Design review of a minibinder against a PAC2 family protein

This site, on a PAC2 family protein from Chloroflexota, posed a problem of mixed chemistry. Hydrophobic side chains lay among acidic residues and loops with exposed backbone, so a binder had to cover nonpolar surface while accommodating the polar groups beside it. All structures and binding outcomes here were computed, and none was measured.

Target sequence: MRMLHLTQYMLLQSQTYLCENVYMRVGAFDINEKFLGNKEVDAVALLYPWVDAGSVATLALETLEEYLGADEIGELRRPGSFFDFTRYRPEATFLDGERKIYLPNSKVYYATRDDGPDILFLHLKEPHAEHEKYISSVMELLRVFNVKRYCRISGMYNAVPHTRPLRVTGSPGLENLPGLESLVSPRVGSSYQGPTSIMSFITEELDKYGIESVSFMVHLPHYLGLGEDYSGAARLVEILCKLYKIPSDIADFEEGKKQYESMETELYSSPQARSLVEGLEEYYDSQSEGDTEDAAEATQLSPDVESFLEEIGKQLDEDRS

Starting binder sequence: MRSQKVFQLQLLLHFYFFAGGPDTEELEDEIRDLIPDLDDDERAEVREYVDELLANIRARRRS

The binder had 63 residues in three helices. Its first helix set aromatic side chains against target residues including Tyr157 and Val305, while the other two covered target Phe308, Leu309, Ile312 and Leu316.

1. Following E28K and Y49T, the binder was predicted to bind about as tightly as the starting design. In the second helix, Lys28 lay against target Phe308 as the glutamate had, despite the reversed charge. In the third, Thr49 lost the tyrosine's hydrogen bond to target His222 and only grazed it, while binder Leu54 gained contact with target Glu306. Neither edit was kept.

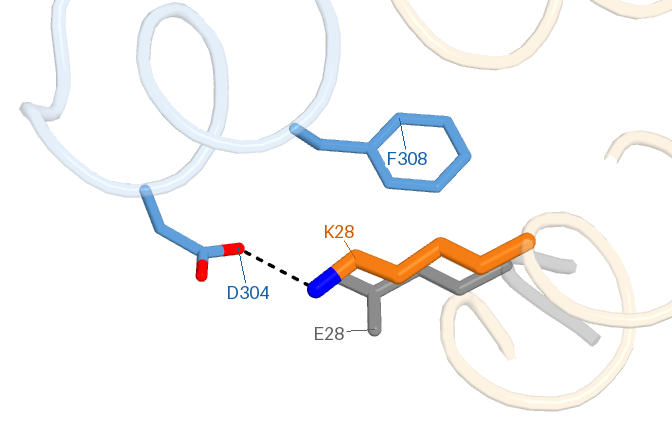
E28K beside target Asp304 and Phe308, with the old side chain gray, the new one orange and target residues blue. Each close-up shows one of several predicted models, with close polar atoms joined by dashes; a bond that most other predictions lack is treated as absent in the text.

2. Against the target, the R61K form performed on a par with the starting design in the predictions. Near the end of the third helix, lysine preserved both the packing against target Tyr192 and the salt bridge to Glu306, as another long, positive side chain might. Arg61 stayed.

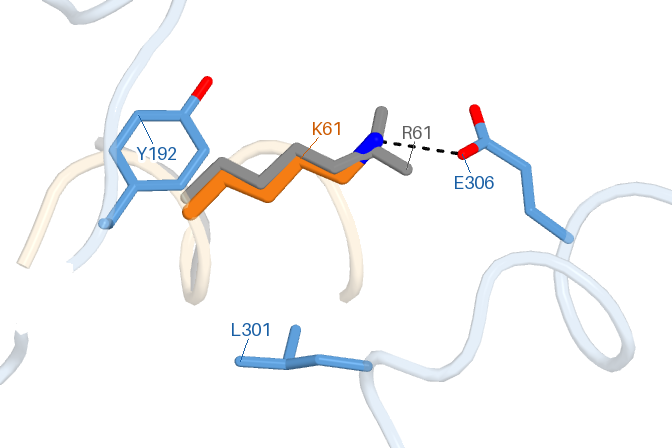
R61K with target Tyr192, Leu301 and Glu306.

3. The variant with H14S and R62G was expected to show stronger binding than the starting design. In the first helix, His14 had rested against target Pro221 and Tyr223, whereas the smaller serine hydrogen-bonded to His222. Near the binder's C terminus, Gly62 gave up the arginine's contacts with target Thr196 and Ser197, and binder Leu54 again met target Glu306. The hydrogen bond or a more flexible tail may have helped, but neither edit was tested alone. Both were carried forward.

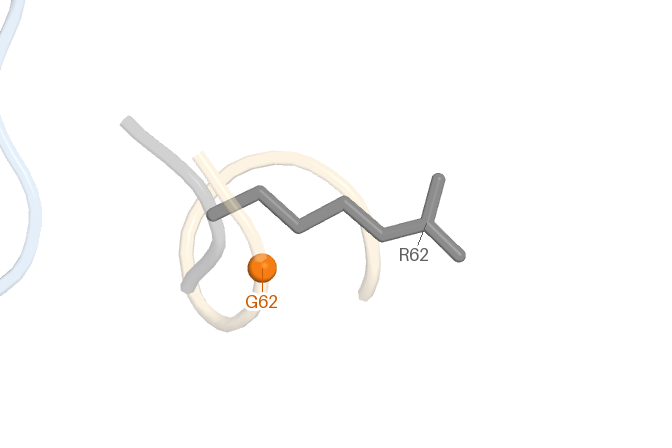
R62G, with the old binder laid onto the new pose and no target residue near enough to draw.

4. With R61L, the binder was predicted to bind about as tightly as the best design so far. The arginine's salt bridge to target Glu306 gave way to a nonpolar contact with Leu301, and binder Arg43 gained a hydrogen bond to the backbone of target Leu316. These changes apparently balanced, and the edit was not kept.

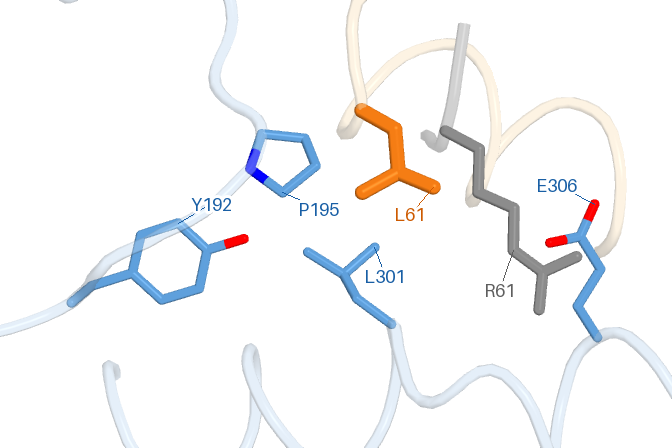
R61L with target Tyr192, Pro195, Leu301 and Glu306.

5. The form carrying L13K and L53H performed far worse in the predictions than the best design so far. Binder Leu53, in the third helix, had packed against target Leu309, which Leu13 in the first helix only brushed. The variant could not be placed reliably on the target, so its contacts were unknown. Polar replacements may have disrupted this hydrophobic patch or the binder's own core, though neither could be blamed individually. Both were dropped.

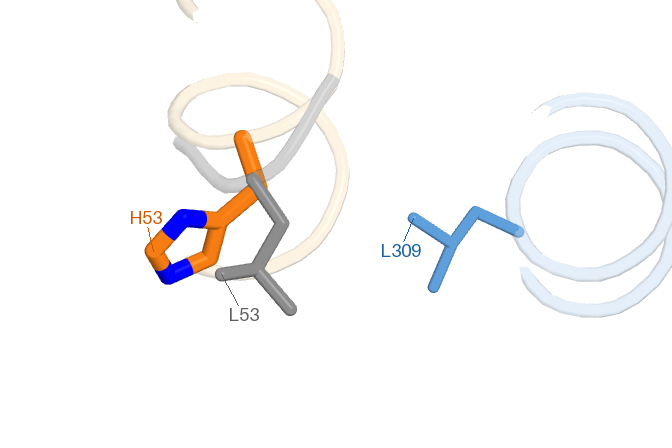
L53H near target Leu309, with the variant laid onto the earlier design's pose.

6. The A59F variant was expected to bind more strongly than the best design so far. Ala59, late in the third helix, had made no lasting contact, but phenylalanine reached target Trp50, Val51, Met156, Arg187, Met199 and Met217. Burying a ring in this largely hydrophobic pocket, where flexible methionines could fit around it, probably explained the gain, although contacts also shifted along the binder's first helix. The edit was carried forward.

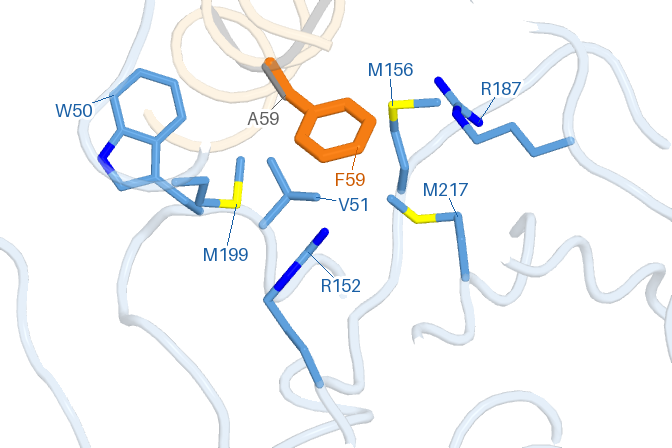
A59F among target Trp50, Val51, Met156, Arg187, Met199 and Met217, with the old binder laid onto the new pose.

7. Following Y49F, the binder was predicted to bind less tightly than the best design so far. The ring still lay against target Tyr157 and Gly225, but without its hydroxyl it lost the hydrogen bond to the backbone of His222. Binder Glu52 also changed hydrogen-bond partners. The hydroxyl seemed useful in this setting, although Y49T had been tolerated alongside E28K earlier, when the tyrosine made different contacts. Tyr49 stayed.

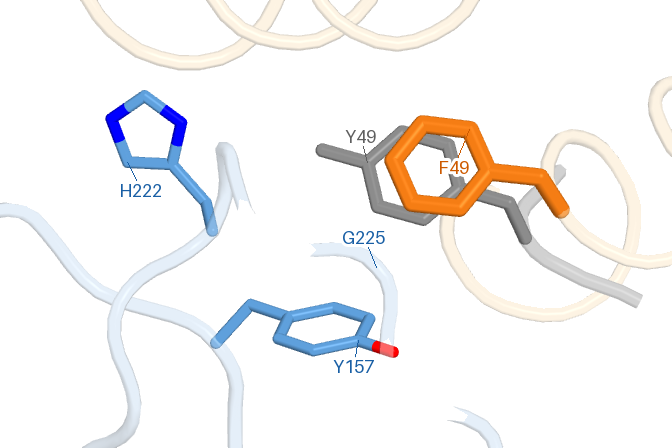
Y49F with target Tyr157, His222 and Gly225.

8. The R2I form performed better in the modelling than the best design so far. In the N-terminal loop, Arg2 had formed a salt bridge with target Glu266 and a hydrogen bond to the backbone of Leu224. Isoleucine traded both for packing against target Met263, while binder Phe17 shifted from target Gln300 to Leu301. Exposed polar interactions compete with water, so covering the methionine may have been worth more. The edit was kept.

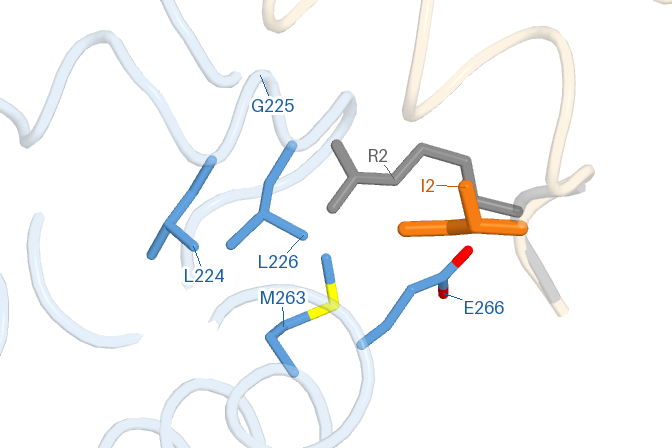
R2I with target Leu224, Gly225, Leu226, Met263 and Glu266.

9. The F18L variant was expected to show far weaker binding than the best design so far. Phe18, in the first helix, had sat against target Tyr157, Asn158 and His222, whereas leucine touched Ala159 and Tyr283. Neighbouring binder Phe17 also lost target Val305 and Leu309. The flat ring probably seated this end of the helix in a way that a branched side chain could not. Phe18 was retained.

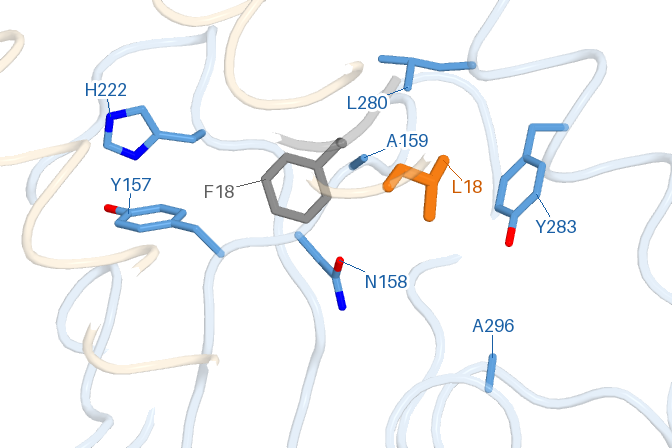
F18L with target Tyr157, Asn158, Ala159, His222 and Tyr283.

10. After G62K, the binder was predicted to hold the target less tightly than the best design so far. By this stage, the backbone of Gly62 hydrogen-bonded to target Thr196 and Ser200. Lysine lost those bonds and instead leaned on target Trp50 and Thr196. Glycine's small size and flexibility may have allowed a closer backbone approach, and it stayed.

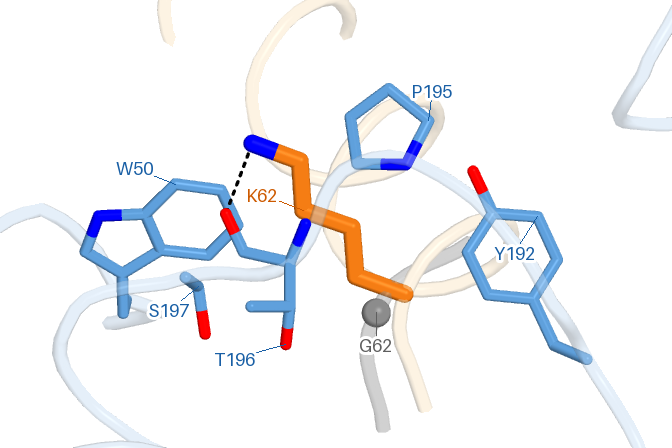
G62K with target Trp50, Tyr192, Pro195, Thr196 and Ser197.

11. Against the target, the F17K form was predicted to perform far worse than the best design so far. From the first helix, Phe17 had covered target Leu301, Val305 and Leu309, of which lysine kept only Val305. Lost packing and a charge beside nonpolar side chains were the likely costs. The edit was dropped.

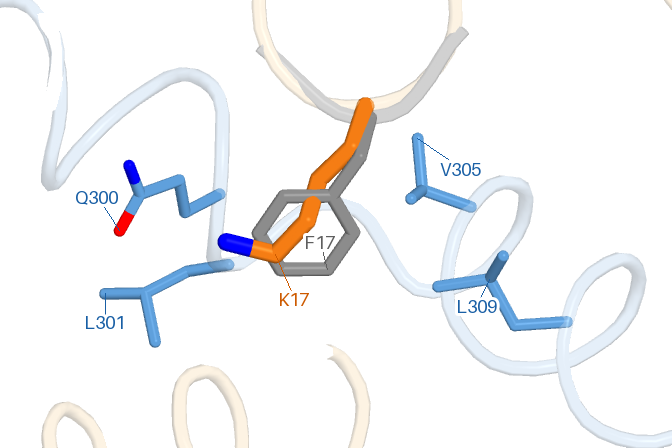
F17K with target Gln300, Leu301, Val305 and Leu309.

12. The F17Y variant was expected to bind more weakly than the best design so far. Tyrosine kept the contacts with target Val305 and Leu309 but lost Leu301. The retained ring may explain why it cost less than lysine, while its hydroxyl perhaps fitted this arrangement awkwardly. Phe17 stayed.

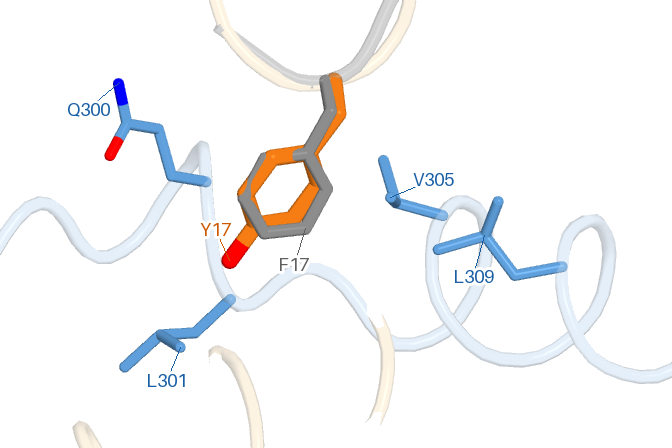
F17Y with target Gln300, Leu301, Val305 and Leu309.

13. Following E48K, the binder was predicted to bind more tightly than the best design so far. Glu48, in the third helix, had lacked a consistent partner. Lysine hydrogen-bonded to target Ser55 and the backbone of Gly227, and binder Arg60 gained a hydrogen bond to target Asn158. A long hydrogen-bond donor apparently suited this spot, and positive charge may also have complemented the acidic target. The edit was carried forward.

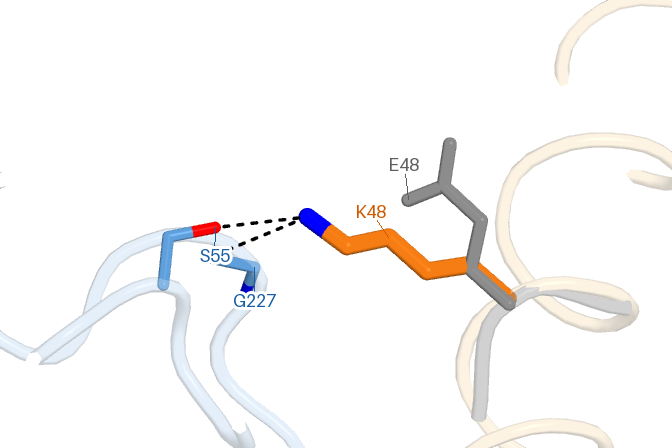
E48K with target Ser55 and Gly227.

14. The R60N form came out level with the best design so far in predicted binding. Late in the third helix, Arg60 had hydrogen-bonded to target Asn158 and touched Ala296 and Gln300, while the shorter asparagine kept only Gln300. New salt bridges from binder Arg58 to target Glu306 and Glu310 may have compensated. The edit was not kept.

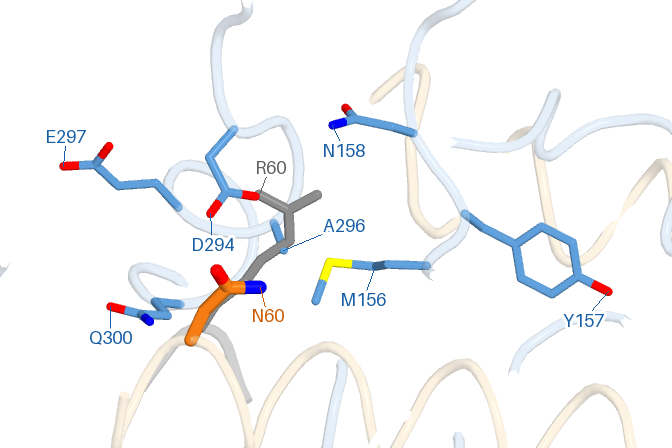
R60N with target Met156, Tyr157, Asn158, Ala296 and Gln300.

15. The F17Y variant, now made with Lys48 in place, was expected to bind on a par with the best design so far. Phenylalanine had touched target Gln300, Val305 and Leu309, and tyrosine touched Leu301 and Val305. Binder Arg58 gained a salt bridge to target Glu306, and Glu52 of the binder switched its hydrogen bonding from target Ala53 to Gly54 and Tyr157. These shifts may have offset the penalty seen earlier. Phe17 was retained.

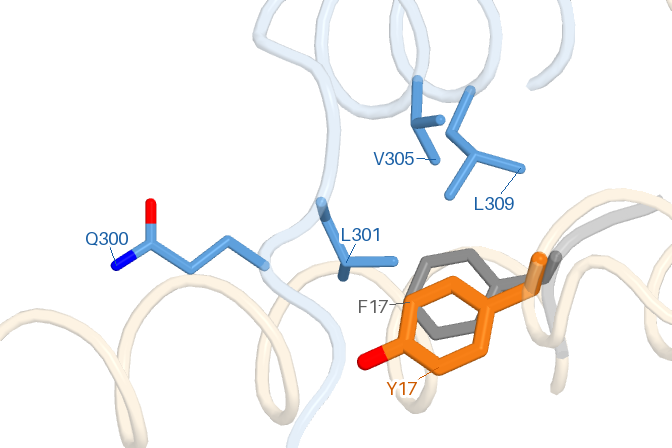
F17Y beside target Gln300, Leu301, Val305 and Leu309.

16. With F59Y, the binder was predicted to bind about as tightly as the best design so far. Tyrosine preserved the packing against target Trp50, Val51, Met156, Met199 and Met217 and added a hydrogen bond to Arg187. That bond perhaps only repaid the cost of stripping water from the hydroxyl. Phe59 stayed.

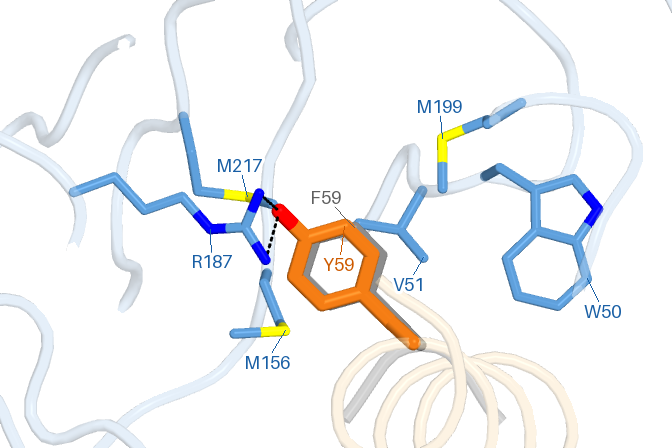
F59Y among target Trp50, Val51, Met156, Arg187, Met199 and Met217.

The best design overall was variant 13, which carried R2I, H14S, E48K, A59F and R62G. It was predicted to bind far better than the starting design, with a confidently modelled interface.

Final binder sequence: MISQKVFQLQLLLSFYFFAGGPDTEELEDEIRDLIPDLDDDERAEVRKYVDELLANIRFRRGS

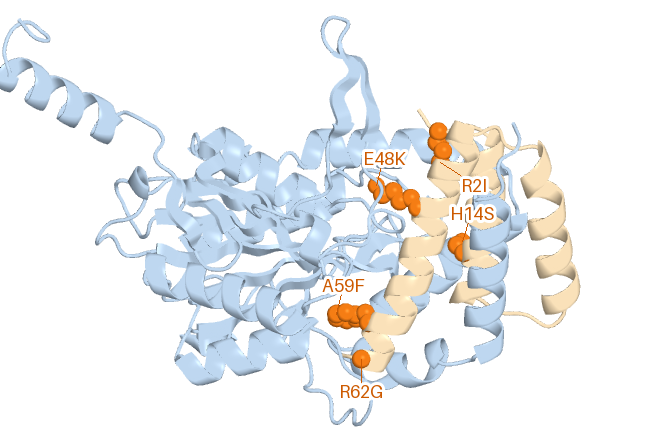
The final complex, with the target pale blue, the binder pale orange and side chains that differ from the start as orange spheres.

The predictions favored an interface carried by aromatic rings: binder Phe17 on target Val305 and Leu309, binder Phe18 against target Tyr157, Asn158 and His222, and phenylalanine or tyrosine at binder position 59 in the methionine-rich pocket. Around these, they favored a nonpolar side chain at binder position 2, lysine at 48, tyrosine's hydroxyl at 49 in the later designs, and the small pair Ser14 and Gly62. Binder positions 60 and 61 tolerated the replacements tried. The predictions argued most strongly against lysine at 17, leucine at 18 and making Leu13 and Leu53 polar together, and less strongly against replacing Gly62 with lysine.